The starting design is a nanobody for which modelling finds no reliable placement on its target, a DUF1934 domain-containing protein from Bacillus thermotolerans. All structures here are predicted, and each statement about binding is computed from the modelled interface rather than measured.

Target sequence: MMLSGKFYEQGQLYVLEYEERQEEGSIHTTIEFSKDRAAISRSGAVNINLPFHREEALGGAFTTPQGSVPITTETKKLSHSHTYGESTLKGTFQIDYSLHVQEQTVGKYSLEIQFNEK

Starting nanobody: QVQLQESGGGLVQAGGSLRLTCALSERGGIVLALGWFRQPPGKEREFVASLFLYDGKTHYTDSVKGRFTISRDNAENTLYLQMNSLKTEDTAVYYCAALLLERDRDPSFRIYWGQGTQVTVSS

A model of the two together, with the target as the first chain:
Amino acid sequence: MMLSGKFYEQGQLYVLEYEERQEEGSIHTTIEFSKDRAAISRSGAVNINLPFHREEALGGAFTTPQGSVPITTETKKLSHSHTYGESTLKGTFQIDYSLHVQEQTVGKYSLEIQFNEK
Amino acid sequence: QVQLQESGGGLVQAGGSLRLTCALSERGGIVLALGWFRQPPGKEREFVASLFLYDGKTHYTDSVKGRFTISRDNAENTLYLQMNSLKTEDTAVYYCAALLLERDRDPSFRIYWGQGTQVTVSS
């Protein structure tokens, strides 16, 4: 799947932003990452905020107008790289992780983004 | 994937009661919350009630508090809405909804909707 988005630096973090259209409307995704940390935020009908650390489980949430579901992230793999070539930015972001609700694993996920400047 | 089917709607006099049922079938993810919404004639769909599965907490829109009760039967995979002291302004198509965390390559959530059941409250 190919999407248009943004890549930029903000302090010590790198940021990817993009939008996807779904039946319920647009979903805006922000991915922040640094050497040992990442965060995925999605906003739409339900908001999701997932912090990640290479070596520690962290607490995130799914949030609705009626309340939040606390979740725990467990990172299995976090890797990223980028380069500025003569004509284009190129990079990758990959994270493998599991999500837990009330100490039960609710899913295992793998996200890989290859990004480039046109 | 989840499919939702409502039943229990119909015509009822003001002050009466109805019990809506929503059967859930075929799940490929984890259900995080269940709920009821309604669409009154000529209006947009509006929130009625929800039930969060991880802690069992319920939420209601103000106009139905004390009159409506959301509940579920885990063994039958069924969601209910008990509607008491019905008013003509409760007339609407009622939809059940499920919030799922999908088991995909990416973390995603989706709201799945039933087809709706008509509730008509006459004076």
């Amino acid at each position: 799947m190919m999407l248009s988005g943004k890549f930029y630096e903000q302090g010590q973090l790198y940021v990817l932003e993009y939008e996807e259209r779904q039946e319920e409307g647009s979903i805006h995704t922000t991915i922040e990452f640094s050497k040992d940390r990442a965060a995925i935020s999605r906003s739409g009908a339900v908001n999701i905020n997932l912090p990640f650390h290479r070596e520690e489980a962290l607490g995130g949430a799914f949030t609705t107008p009626q309340g939040s579901v606390p979740i725990t992230t467990e990172t299995k793999k976090l890797s990223h790289s980028h380069t500025y070539g003569e004509s284009t930015l190129k990079g990758t972001f990959q994270i493998d992780y599991s999500l837990h609700v009330q100490e039960q694993t609710v899913g295992k996920y793998s996200l890989e983004i290859q990004f480039n400047e046109k | 994937q989840v499919q939702l089917q409502e039943s229990g709607g119909g015509l009822v006099q003001a002050g009466g009661s109805l019990r809506l049922t929503c059967a859930l079938s075929e799940r490929g993810g984890i259900v995080l919350a269940l709920g009821w919404f309604r669409q009154p004639p000529g209006k947009e769909r509006e929130f009625v009630a929800s039930l969060f599965l991880y802690d069992g907490k319920t939420h209601y829109t103000d106009s139905v508090k004390g009159r409506f009760t959301i509940s579920r039967d885990n063994a039958e995979n069924t969601l209910y809405l008990q509607m008491n002291s019905l008013k003509t302004e409760d007339t609407a198509v009622y939809y059940c909804a499920a919030l799922l965390l999908e088991r995909d390559r990416d973390p995603s959530f989706r709201i799945y909707w039933g087809q709706g059941t008509q509730v008509t409250v006459s004076s």

Residues are numbered sequentially along each chain, without an antibody numbering scheme. Every change is made in the binder.

Step 1 introduces P107A in CDR3, and predicted binding is stronger. The nanobody now has a defined pose, in which Ala107 rests against target Tyr97 and Tyr109 and its backbone hydrogen-bonds to target Arg42 and Tyr97. Proline restricts the backbone and lacks an amide hydrogen, so removing it may let the loop fit these strands. The change is kept.

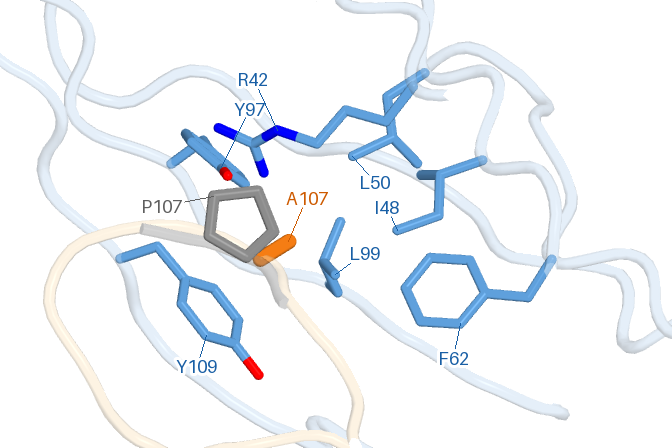
P107A near target Arg42, Tyr97 and Tyr109, with the old side chain gray, the new one orange and target residues blue. The close-ups each come from a single predicted structure, whose polar contacts are dashed; the text goes by what most predictions agree on, which may be fewer bonds.

In step 2, Y54H in CDR2 is expected to enhance affinity and joins the running best. Like tyrosine, histidine lies against target Val69, Pro70 and Gln102, with a backbone hydrogen bond to Gln102. It gives up a hydrogen bond to the target Ser68 backbone and contact with Val101, while binder Phe109 leaves target Val46. These losses do not explain the gain, though the smaller ring may fit more easily.

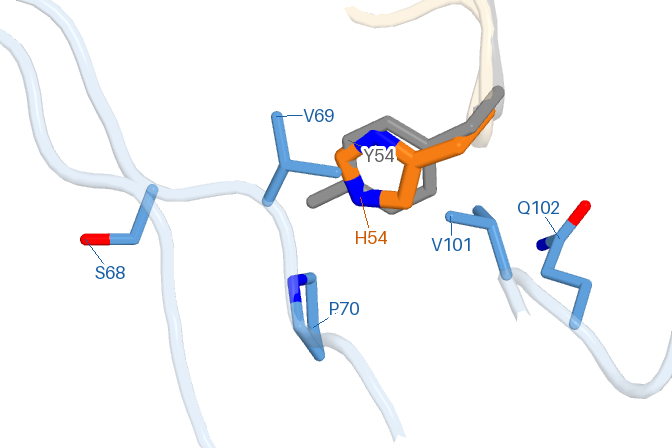
Y54H beside target Val69, Pro70 and Gln102.

Step 3, S108Y in CDR3, leaves predicted binding unchanged. Serine only grazes target Arg42, whereas tyrosine reaches Glu20, Ile27 and Arg42 and hydrogen-bonds to Glu20. The added contacts bring no evident benefit, and serine stays.

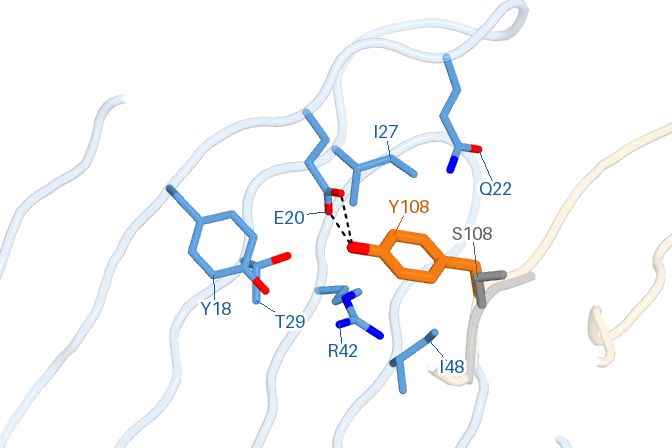
S108Y with target Glu20, Ile27 and Arg42.

With A107Y in step 4, predicted binding is weaker. Tyrosine touches target Arg42 but has neither alanine's backbone hydrogen bonds nor its contacts with target Tyr97 and Tyr109. Binder Asp106 also loses target Leu111. The ring is probably too bulky to let the loop lie close, and alanine is retained.

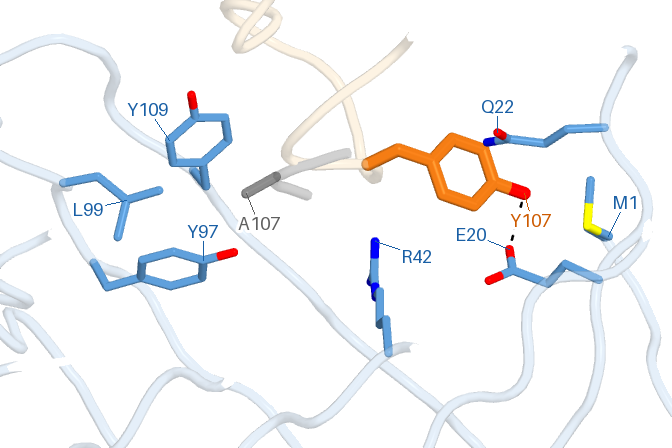
A107Y among target Arg42, Tyr97 and Tyr109.

Step 5 tests F52Y in CDR2, which is predicted to be harmful. Phe52 sits against target Gln66, Gly67 and Val69, but with tyrosine the complex has no dependable placement. The added hydroxyl may be awkward to accommodate in this close contact, and it is not adopted.

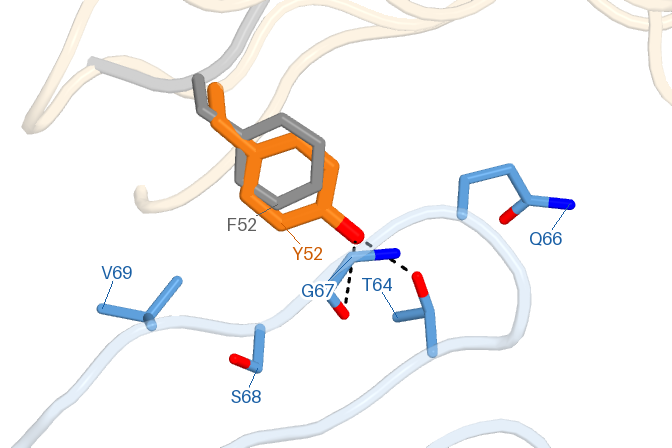
F52Y next to target Gln66, Gly67 and Val69.

In step 6, H54Q makes predicted binding much weaker and is discarded. Histidine's contacts with target Val69, Pro70 and Gln102 give way to an uncertain pose. Glutamine keeps polar character, so the missing flat ring is a plausible cause.

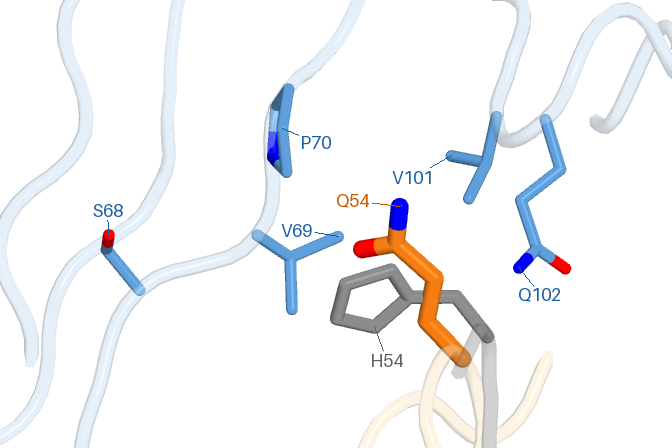
H54Q with target Val69, Pro70 and Gln102.

Step 7 combines D55E in CDR2 with L99Q in CDR3, and predicted binding is sharply reduced. Asp55 only brushes target Gln102, as Leu99 does target Val46 and Thr64, yet the variant has no reliable pose. A polar amide may suit the surface around Val46 poorly, but the effects cannot be separated. Both changes are dropped.

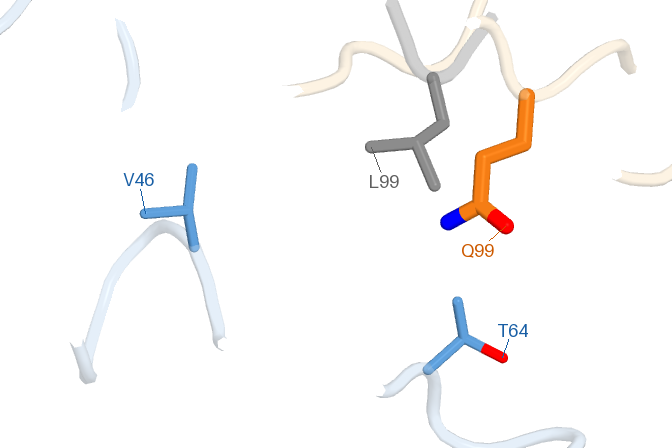
L99Q near target Val46 and Thr64.

After D106Y in CDR3, step 8, predicted binding is about the same. Tyrosine replaces aspartate's salt bridge to target Arg42 with hydrogen bonds to Tyr18, Glu20 and Arg42, and keeps the contact with target Leu111. Elsewhere, binder Leu32 and Phe109 gain contacts while Leu101 loses one. The exchange appears even, and aspartate remains.

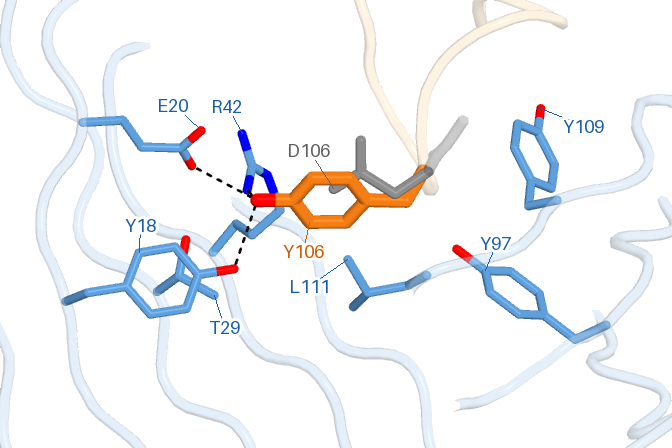
D106Y with target Tyr18, Glu20, Arg42 and Leu111.

Step 9, H54S, is expected to reduce affinity greatly and is set aside. The model again cannot place the binder with confidence. Tyrosine and histidine both support a pose while glutamine and serine do not, which suggests that target Val69 and Pro70 need a ring against them.

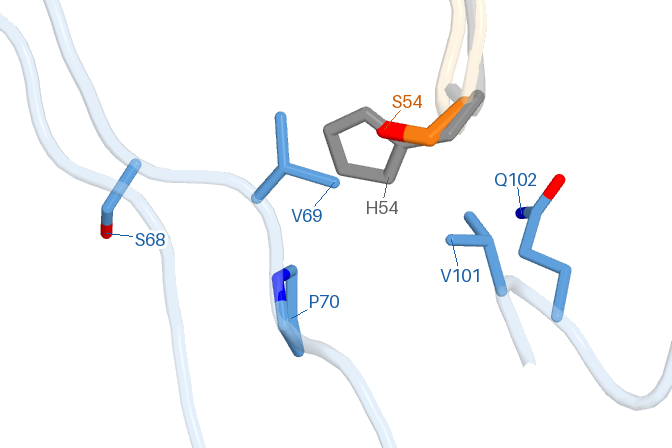
H54S beside target Val69, Pro70 and Gln102.

In step 10, I30Y in CDR1 is predicted to be helpful and is carried forward. Both side chains contact target Val106, and binder Phe109 regains target Val46. The broader ring may cover the valine better, although the contacts alone do not settle the reason.

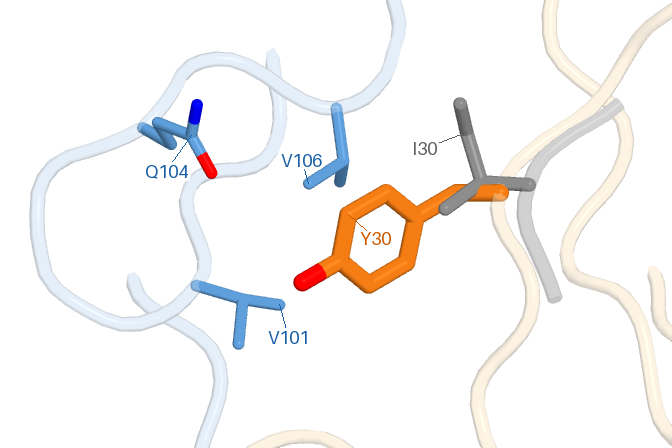
I30Y near target Val101, Gln104 and Val106.

Step 11 pairs L99Y with D104G, both in CDR3, and predicted binding is improved. Leu99 now contacts target Val46, and tyrosine extends that contact to Phe62 and Thr64. Gly104, like the aspartate, makes only glancing contact near target Lys108. Binder Phe109 trades target Val46 for Ile71, and binder Leu101 loses Phe62. Fuller coverage of the hydrophobic patch or a freer backbone could each contribute, and both changes are kept.

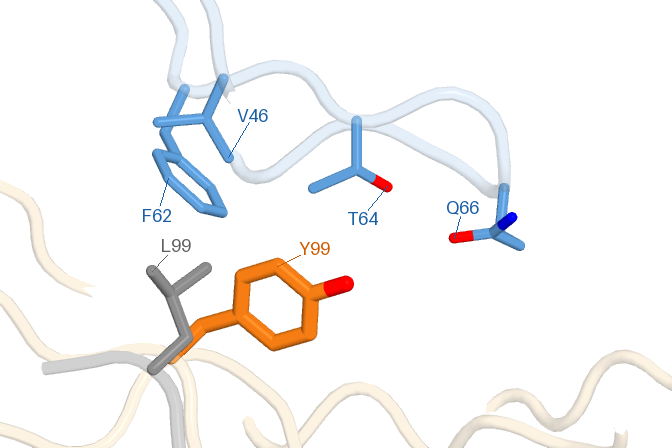
L99Y with target Val46, Phe62 and Thr64.

G104I, in step 12, is expected to reduce affinity. Glycine skims target Lys108 and Tyr109, and isoleucine skims only Tyr109. With so little contact either way, the cost may come from a branched side chain restricting the loop. Glycine stays.

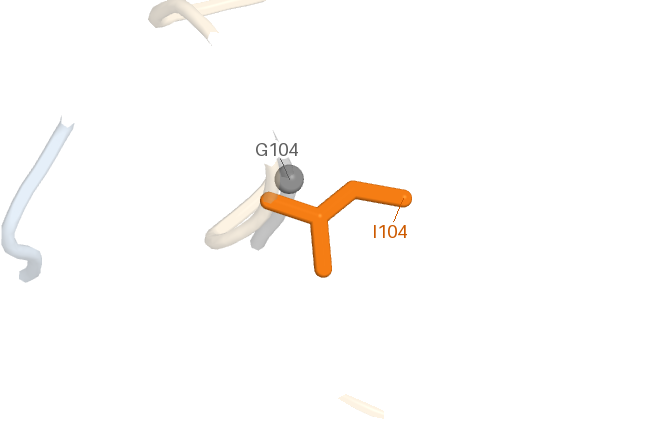
G104I, with no target residue close enough to be drawn.

Step 13 makes R110N in CDR3, which is predicted to be harmless. Arginine's salt bridge with target Glu24 is replaced by a faint contact with Gln22, suggesting that this charge pair contributes little. With no gain, the running best keeps arginine.

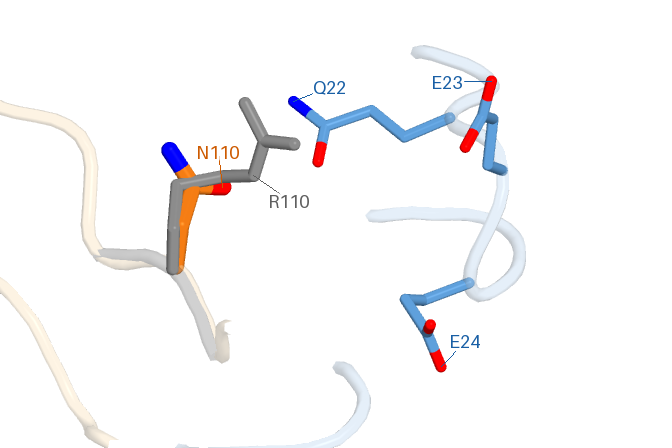
R110N near target Gln22, Glu23 and Glu24.

In step 14, A33V in CDR1 and D106E in CDR3 together make predicted binding stronger. Ala33 has no consistent target contact, while valine just reaches target Phe62 and Val69. Glu106 keeps target Leu111 but lacks the salt bridge to Arg42. Binder Phe109 takes over from Leu101 against target Leu99, and hydrogen bonds from binder His59 to target Gln66 and from Ala107 to target Arg42 disappear. Better hydrophobic packing may outweigh these losses, but neither change is isolated. Both enter the running best.

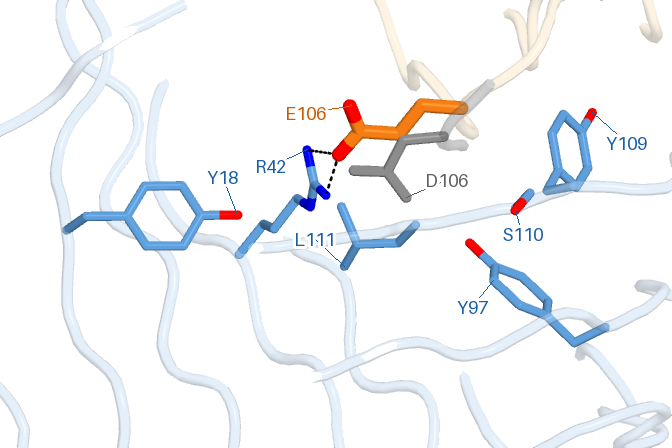
D106E with target Arg42, Tyr109 and Leu111.

Step 15 applies Y30R and F109R, and predicted binding is far weaker. Tyr30 covers target Val101 and Val106, and binder Phe109 in CDR3 sits among target Ile48, Phe62, Ile71 and Leu99. In the variant the pose shifts: Arg30 has no lasting contact, and Arg109 lies by target Ser68 and Pro70, hydrogen-bonding to the Ser68 backbone. Charge probably suits these nonpolar sites poorly, though each change's share is unknown. Neither is kept.

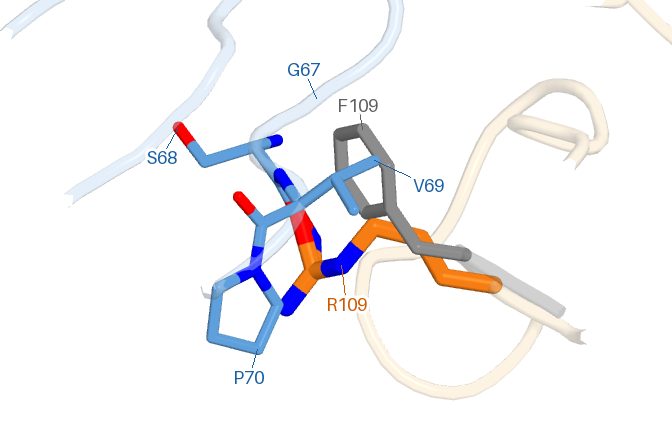
F109R near target Ser68 and Pro70, with the old binder laid onto the new pose.

With E106T in step 16, predicted binding is essentially unchanged. Threonine gives up target Leu111 for light contact with Tyr109 and Ser110, and binder Glu102 loses its backbone hydrogen bond to target Tyr109. Position 106 appears tolerant, and glutamate is left in place.

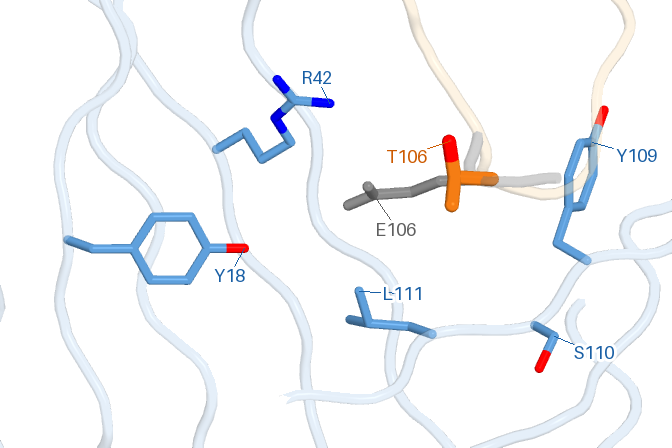
E106T with target Tyr109, Ser110 and Leu111.

Step 17 combines Y30N with F52Y, and predicted binding is reduced. Asn30 keeps target Val106 but loses Val101. Tyr52 hydrogen-bonds to target Thr64 and the Gly67 backbone but loses contact with Gln66. Binder His59 and Ala107 regain hydrogen bonds, yet Leu32 and Phe109 lose target Val69 and Leu99, respectively, and Glu106 approaches the like-charged target Glu20. Lost packing may outweigh the polar gains. F52Y was also unfavorable alone, but the cost cannot be divided here, and both changes are dropped.

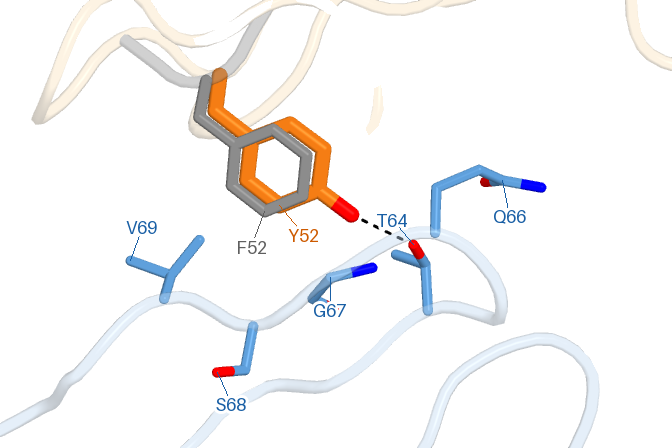
F52Y with target Thr64, Gln66, Gly67 and Val69.

The overall best is the design from step 14, carrying I30Y, A33V, Y54H, L99Y, D104G, D106E and P107A. Its modelled interface is confident, and its predicted binding is far stronger than that of the starting design.

Final nanobody: QVQLQESGGGLVQAGGSLRLTCALSERGGYVLVLGWFRQPPGKEREFVASLFLHDGKTHYTDSVKGRFTISRDNAENTLYLQMNSLKTEDTAVYYCAAYLLERGREASFRIYWGQGTQVTVSS

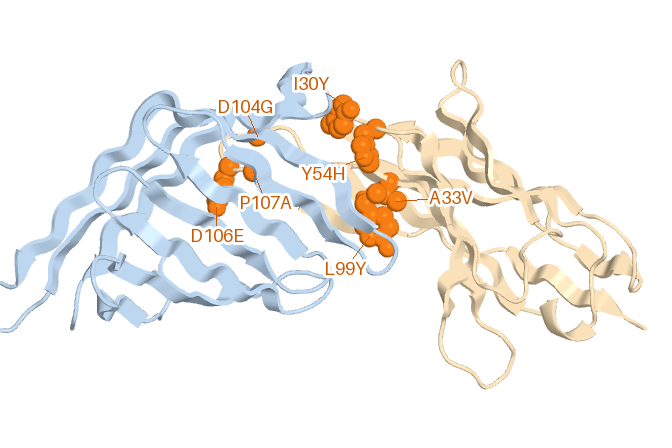
The final complex, with the target pale blue, the binder pale orange and side chains that differ from the start as orange spheres.

The predictions favor a binder that covers the target's hydrophobic strands with aromatic and nonpolar side chains. Binder Phe109 meets target Ile48, Phe62, Ile71 and Leu99, flanked by binder Tyr99, Leu32 and Ile111 over target Val46, Phe62 and Val69, while binder Tyr30 covers target Val101 and Val106. Along target residues 66 to 70, the models prefer phenylalanine at binder position 52 and a ring, best histidine, at 54. CDR3 fares best with alanine at 107, against target Tyr109, and favors glycine over isoleucine at 104, while its backbone hydrogen-bonds to target Tyr109 and Ser110.

The predictions disfavor proline or tyrosine at binder position 107, tyrosine at 52 and loss of the ring at 54. Polar or charged residues at 30, 99 and 109 also look unfavorable, although they were tried only in pairs of changes. Positions 106, 108 and 110 are more permissive, and their salt bridges and side-chain hydrogen bonds offer little predicted benefit.